Biochemist: What is the target, and where does the binder sit?

Structural biologist: It is a TusA family sulfurtransferase. The site is mostly helical, a hydrophobic patch bordered by charged side chains. All structures and binding outcomes here are computed, not measured.

Biochemist: The target sequence is: MNRTQEASILRHDKPGERPDVTLDLRGVKCPMTFVRVKLALDKMNPDQHLEVLLDSGEAMHNVPRSIKEEGHRILKVEKSFGNSFSLLIQRNGEA

The starting 77-residue minibinder is: DEEERREEERARRLLRQLAEIALWIRRNGVEITREEAEELLRYIEKLRRRPRNGKIVRRVEKFIEALRRILEEIEEA

Predicted complex (target, then binder):
Amino acid sequence: MNRTQEASILRHDKPGERPDVTLDLRGVKCPMTFVRVKLALDKMNPDQHLEVLLDSGEAMHNVPRSIKEEGHRILKVEKSFGNSFSLLIQRNGEA
Amino acid sequence: DEEERREEERARRLLRQLAEIALWIRRNGVEITREEAEELLRYIEKLRRRPRNGKIVRRVEKFIEALRRILEEIEEA
């Protein structure tokens, strides 16, 4: 029995809901966290989904606030391994 | 009126973001990588394009220009 299969089973994987872009910002400090998120969203098409991995703490306050201020939508927040979080963000239609 | 109030609030938030970037640059000066400086420059240029009322936009533009010059020196180092 390989342990990768068990980890996959425990994850809430849904093939149709994979993000269009994944951005790992664990270990990154503000302001580079929200700066990089906004730059990534600028390169994406409207309504595409961005997954962002963040450490707990200041980033989890600053990044979601910054995203909502630009009119993007946070679709899901999940706790990930350790003390990190995963945000699923939908890019708005704004150019 | 209400539209002007909302625009002033957005400008205030923007100025706080720029101040946070400025403080980060001061704290990390020699440790800022070329890639980080480049990313900040792209972000700051994006902020410049926002059409807004003249007083608030001009204040933001002056702050952005000051930060841009510092970041360009870091990127070139």

Binder Lys46, on helix 2, forms a salt bridge with target Asp42. Does Lys46Arg improve binding?

Structural biologist: Yes, predicted binding goes up, making this the running best. Arginine keeps that bridge and adds one to target Glu70, which probably outweighs lying against the target's positive Lys38.

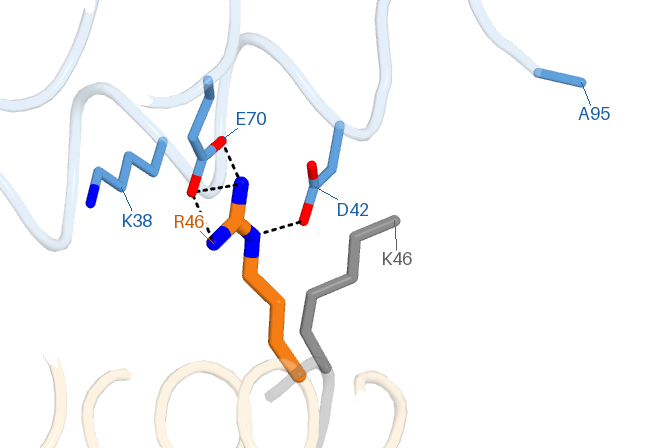
Lys46Arg, old side chain gray and new orange, with target Lys38, Asp42 and Glu70 in blue. In every panel, a dashed line is a polar contact in that particular model; some don't hold up in repeat predictions, and the text doesn't count them.

Biochemist: On helix 1, Arg13 pairs with target Glu69, and Gln17 touches target Phe34. Does Arg13Gln with Gln17Glu bind more strongly?

Structural biologist: Yes, it is predicted to, and both carry forward. Gln13 hydrogen-bonds to target Arg65, while Glu17 adds a salt bridge to target Lys38 and a hydrogen bond to target Ser66. Either mutation could explain the gain.

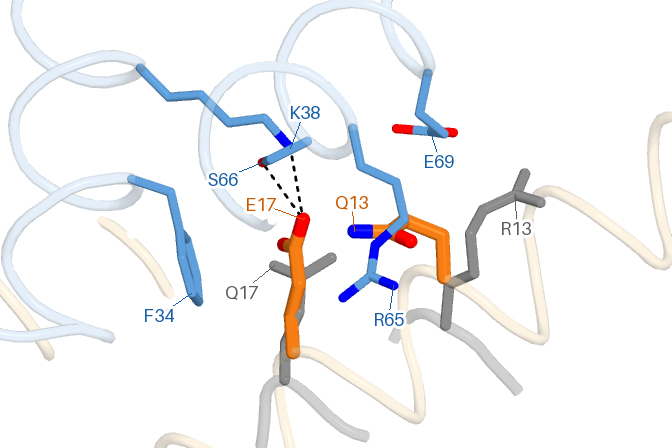
Arg13Gln and Gln17Glu with target Phe34, Lys38, Arg65, Ser66 and Glu69.

Biochemist: Loop residue Val30 has no lasting target contact. What does Val30Ile do to affinity?

Structural biologist: Predicted affinity holds steady, so valine stays. Isoleucine doesn't engage the target either.

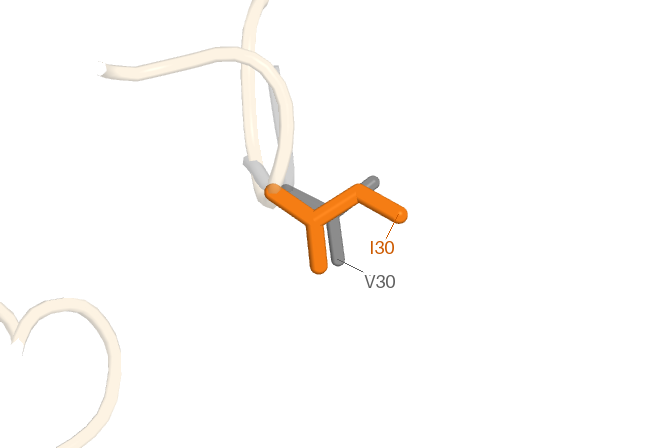
Val30Ile, with no target residue nearby.

Biochemist: Arg16 on helix 1 lies against target Arg65, and Glu36 on helix 2 against target Met32. Is Arg16Lys with Glu36Val poorer than the running best?

Structural biologist: Yes, far poorer in the prediction, with no reliable placement. Lysine preserves the charge, so I suspect valine, which removes an acid and suits helices poorly, but this step cannot separate them.

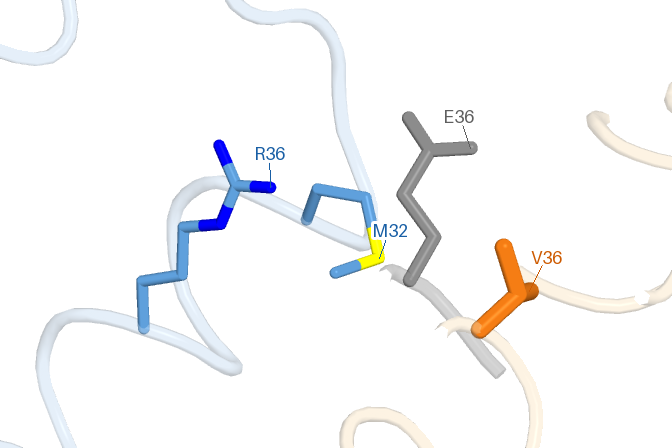
Glu36Val on the earlier pose, with target Met32 and Arg36.

Biochemist: Glu20 on helix 1 touches target Phe34 and Asn62, near Glu58. Glu39 on helix 2 bridges to target Arg36 and touches target Met32 and Leu39. Lys55 on helix 3 makes no contact. Do Glu20Tyr, Glu39Leu and Lys55Ala help or hurt?

Structural biologist: They help predicted binding, and all join the running best. Tyr20 rests against target Cys30 and Pro31 and hydrogen-bonds to Glu58, while binder Leu39 touches target Arg36 without the bridge. Replacing repulsion between acids with a well-seated ring plausibly helps, though tyrosine's share isn't isolated.

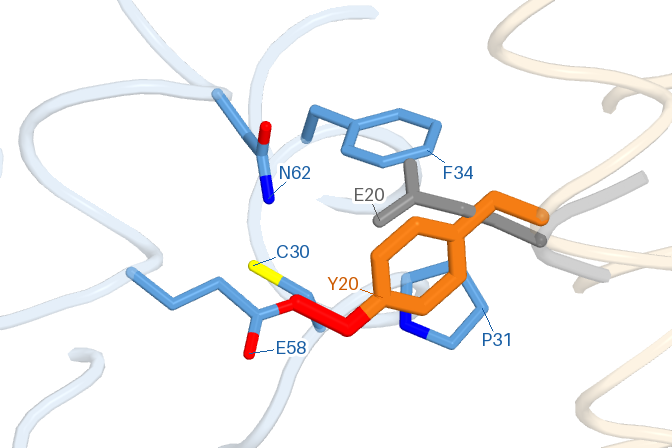
Glu20Tyr with target Cys30, Pro31, Phe34, Glu58 and Asn62.

Biochemist: Ile21 on helix 1 touches target Pro31, while Glu72 on helix 3 is outside the interface. Tell me whether Ile21Val with Glu72Arg hurts or helps.

Structural biologist: Neither, by prediction, so they aren't kept. The smaller valine still reaches Pro31, which may suffice, and Arg72 makes no contact.

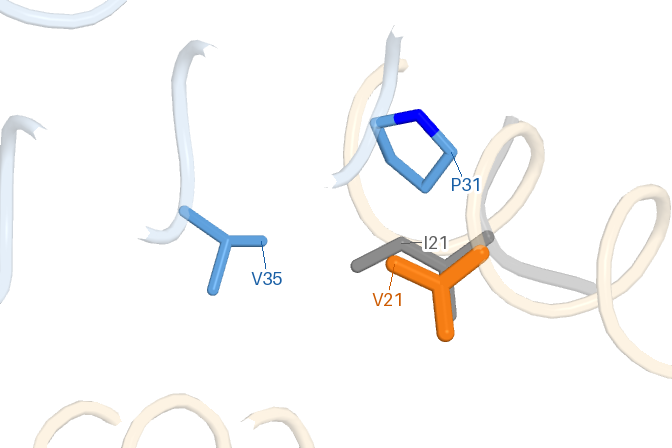
Ile21Val with target Pro31 and Val35.

Biochemist: On helix 1, Arg10 touches target Glu69 and Leu14 has no target partner. Loop residue Arg50 grazes target Glu94. Do Arg10Lys, Leu14Gln and Arg50Ser improve binding?

Structural biologist: No, predicted binding is far worse, with no dependable pose. A polar replacement for Leu14 might loosen the binder's fold, but losing either arginine could also matter.

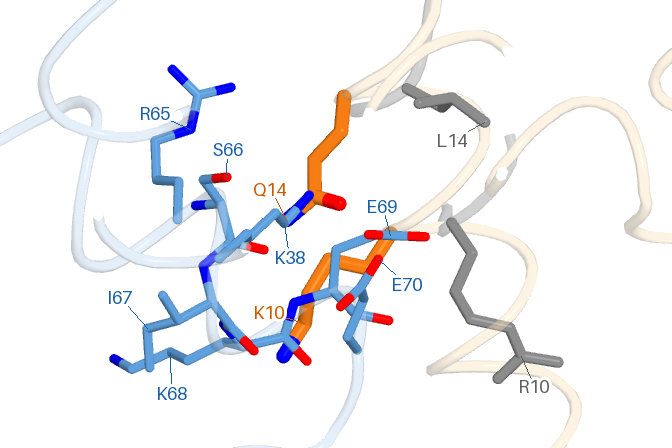
Arg10Lys and Leu14Gln on the earlier pose, with target Arg65, Glu69 and Glu70.

Biochemist: On helix 2, Tyr43 touches target Val35 and hydrogen-bonds to target Lys38, and Arg49 pairs with target Asp42. Arg50 still grazes Glu94 on the target. Is the Tyr43Thr, Arg49Lys and Arg50Asn variant stronger?

Structural biologist: No, it is predicted to bind far more weakly, and its position is uncertain. Threonine probably cannot span the gap tyrosine fills, though the other mutations may contribute.

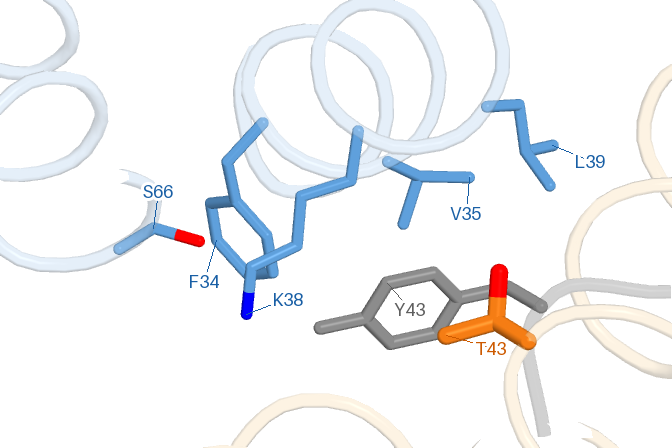
Tyr43Thr on the earlier pose, with target Phe34, Val35 and Lys38.

Biochemist: Trp24 on helix 1 covers target Pro31 and Met32. What does Trp24Gln do to affinity?

Structural biologist: It lowers predicted affinity sharply. Glutamine keeps Pro31 but loses Met32, and binder Arg10 and Gln13 lose contacts too. The broad ring seems to anchor this helix on the hydrophobic patch.

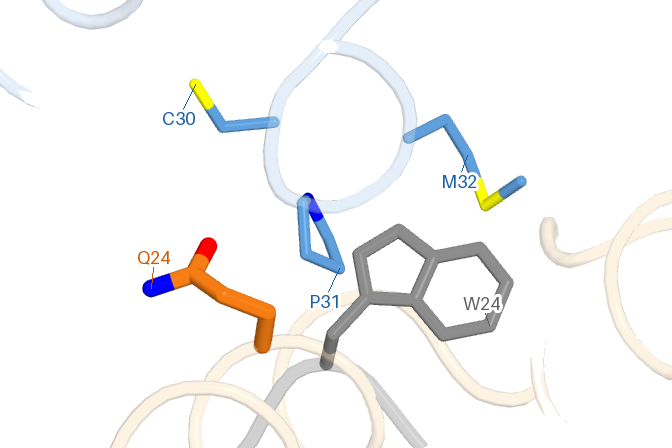
Trp24Gln with target Cys30, Pro31 and Met32.

Biochemist: Glu17 engages target Phe34, Lys38 and Ser66, and binder Leu39 touches target Arg36. Is Glu17Tyr with Leu39Met a poorer binder?

Structural biologist: Yes, far poorer as modelled, with no trustworthy pose. Tyrosine adds bulk and cannot form the salt bridge to Lys38, a likely cause, although methionine isn't cleared.

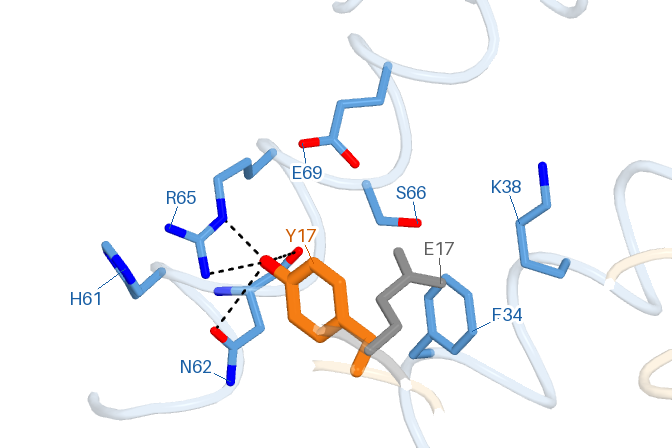
Glu17Tyr with target Phe34, Lys38 and Ser66.

Biochemist: On helix 1, Glu8 makes no contact, while Gln13 touches target Arg65 and Glu69. Do Glu8Arg and Gln13Arg help or hurt?

Structural biologist: They hurt predicted binding. The restored Arg13 touches only Glu69, and binder Arg10 loses its contact there. Extra positive charge may be unwelcome near target Arg65.

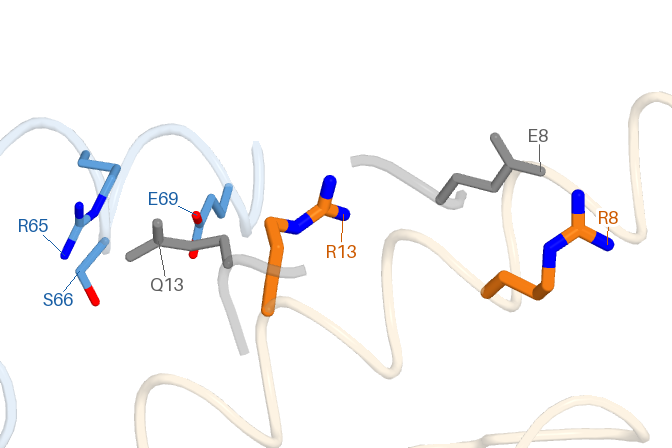
Glu8Arg and Gln13Arg with target Arg65, Ser66 and Glu69.

Biochemist: Arg26 on helix 1 has no lasting target contact. Say whether Arg26Leu hurts or helps.

Structural biologist: It hurts badly in the prediction. Leucine makes no contact either, yet the binder shifts, and helix 2 loses contacts with target Met32 and Arg36. The effect seems indirect, and the contacts don't reveal its cause.

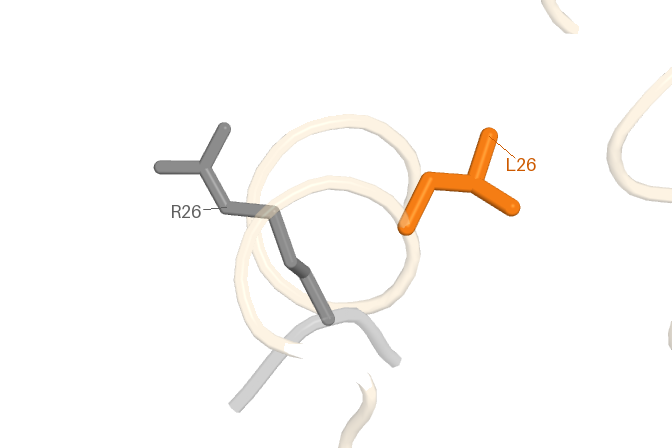
Arg26Leu, with the old binder laid onto the new pose and no target residue nearby.

Biochemist: Arg26 and Val30 both lie outside the interface. Does combining Arg26Leu with Val30Ile improve binding?

Structural biologist: No, predicted binding is far worse, without a settled pose. Their separate results point to Arg26Leu.

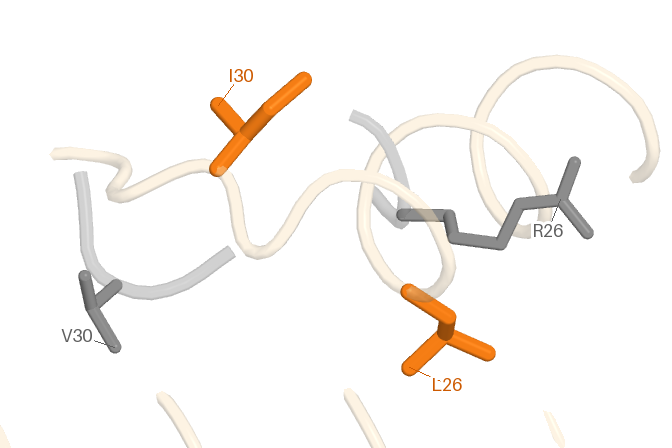
Arg26Leu and Val30Ile on the earlier pose, with no target residue nearby.

Biochemist: Arg16 is near target Arg65. On helix 2, binder Leu39 touches target Arg36, and Leu40 touches target Met32 and Val35. Is the Arg16Ser, Leu39Tyr and Leu40Phe variant stronger?

Structural biologist: No, it is predicted to be far weaker and cannot be placed reliably. The rings may crowd the interface, but serine's part is unknown.

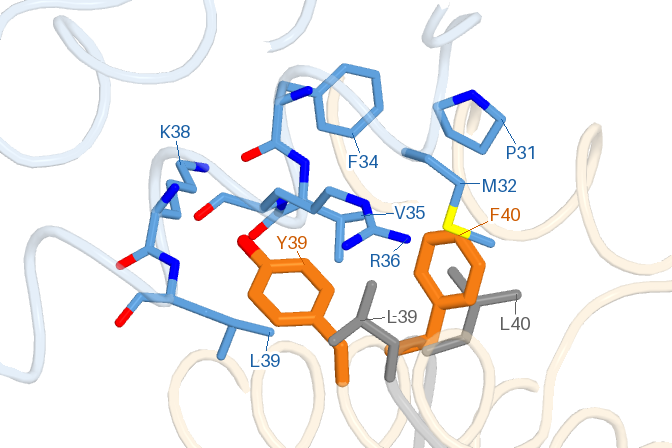
Leu39Tyr and Leu40Phe on the earlier pose, with target Met32, Val35 and Arg36.

Biochemist: Gln13 touches target Arg65 and Glu69, and binder Leu39 meets target Arg36. What do Gln13Asn and Leu39Ile do to affinity?

Structural biologist: They lower computed affinity greatly. The shorter Asn13 loses Arg65, Ile39 adds target Met32, and binder Tyr20 slips off target Pro31. Small changes in reach and branching apparently disturb the wider fit.

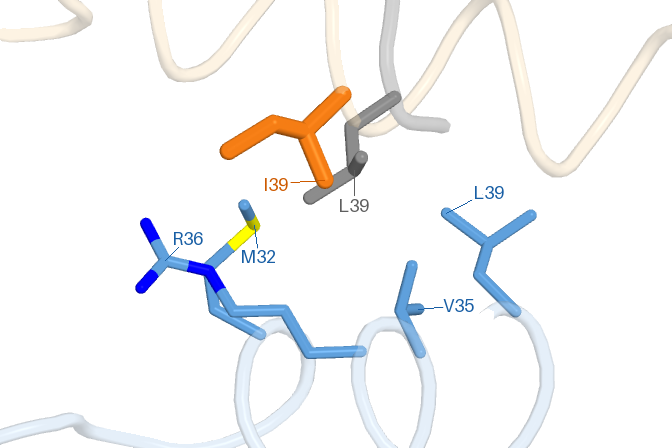
Leu39Ile with target Met32, Val35, Arg36 and Leu39.

Biochemist: Trp24 covers target Pro31 and Met32, while Val57 on helix 3 makes no contact. Is Trp24Gln with Val57Ile poorer than the running best?

Structural biologist: Yes, far poorer by prediction. Gln24 again loses Met32, probably explanation enough, and Ile57 stays off the target.

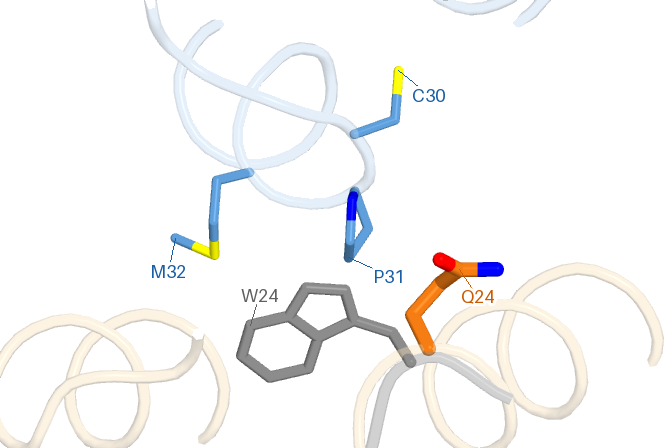
Trp24Gln with target Cys30, Pro31 and Met32.

Biochemist: Tyr20 meets target Cys30, Pro31 and Glu58; Tyr43, target Val35 and Lys38; and Arg46, target Asp42 and Glu70. Do Tyr20Ala, Tyr43Asn and Arg46Asn help or hurt?

Structural biologist: They hurt predicted binding severely, leaving no credible pose. Losing rings and salt bridges together probably weakens the grip of both helices.

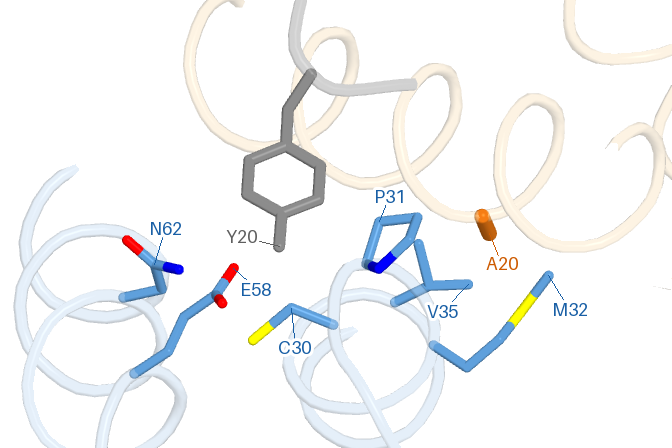
Tyr20Ala on the earlier pose, with target Cys30, Pro31 and Glu58.

Biochemist: Tyr20 has those same partners, and Glu36 touches target Met32. Tell me whether Tyr20Val with Glu36Asp hurts or helps.

Structural biologist: It hurts in the model. Asp36 keeps Met32 and gains a salt bridge to target Arg36, but Val20 only skims the surface and loses the hydrogen bond to target Glu58. The missing tyrosine likely outweighs the new bridge.

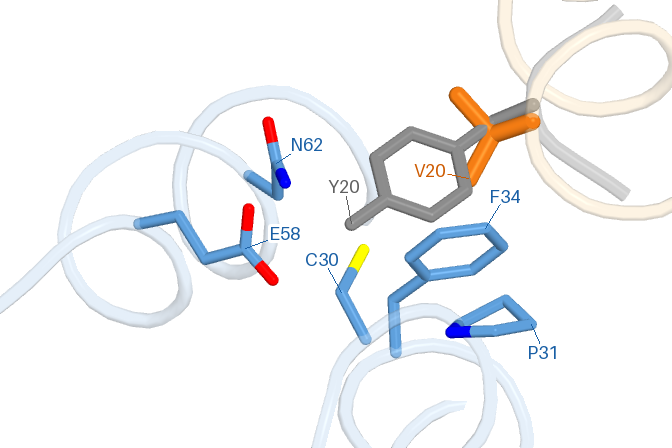
Tyr20Val with target Cys30, Pro31, Phe34 and Glu58.

Biochemist: Glu17 bonds with target Lys38 and Ser66, and Glu36 rests on target Met32. Do Glu17Ala and Glu36Ala improve binding?

Structural biologist: No, predicted binding falls steeply, and the pose is unresolved. Alanine offers neither charge nor reach, so either loss could be responsible.

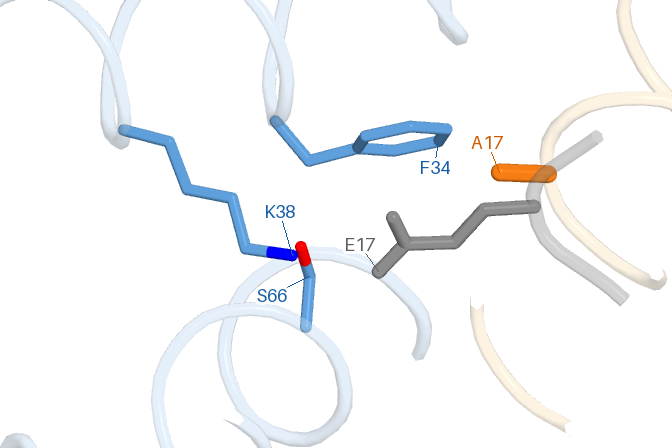
Glu17Ala on the earlier pose, with target Phe34, Lys38 and Ser66.

Biochemist: Which design is best overall?

Structural biologist: The one from step five, carrying Arg13Gln, Gln17Glu, Glu20Tyr, Glu39Leu, Lys46Arg and Lys55Ala. It is predicted to bind far better than the start, with a confidently modelled interface.

Its sequence is: DEEERREEERARQLLRELAYIALWIRRNGVEITREEAELLLRYIERLRRRPRNGAIVRRVEKFIEALRRILEEIEEA

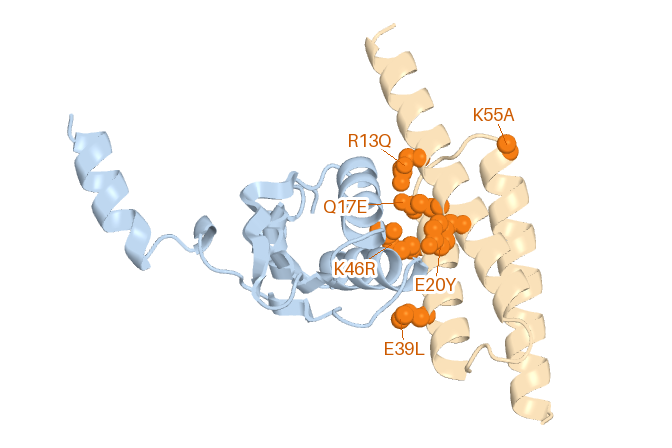
The final complex, target pale blue and binder pale orange, with changed side chains as orange spheres.

Biochemist: What does this target want from a binder?

Structural biologist: The predictions favor aromatic rings at binder positions 20 and 24 over target Cys30, Pro31 and Met32, with isoleucine or valine at 21. Binder Leu40 and Tyr43 extend that cover to target Val35.

Around the patch, they favor matched polar partners: neutral Gln13 beside target Arg65, acidic Glu17 for target Lys38 and Ser66, and Arg46 reaching target Asp42 and Glu70. Among these positions, only 24 and 46 have single mutations behind them, so the rest are less certain.

They disfavor glutamine at 24 and leucine at 26, even though the latter is outside the interface. Combinations that shrink the tyrosines, remove the acid at 17 or put rings at 39 and 40 also fare poorly.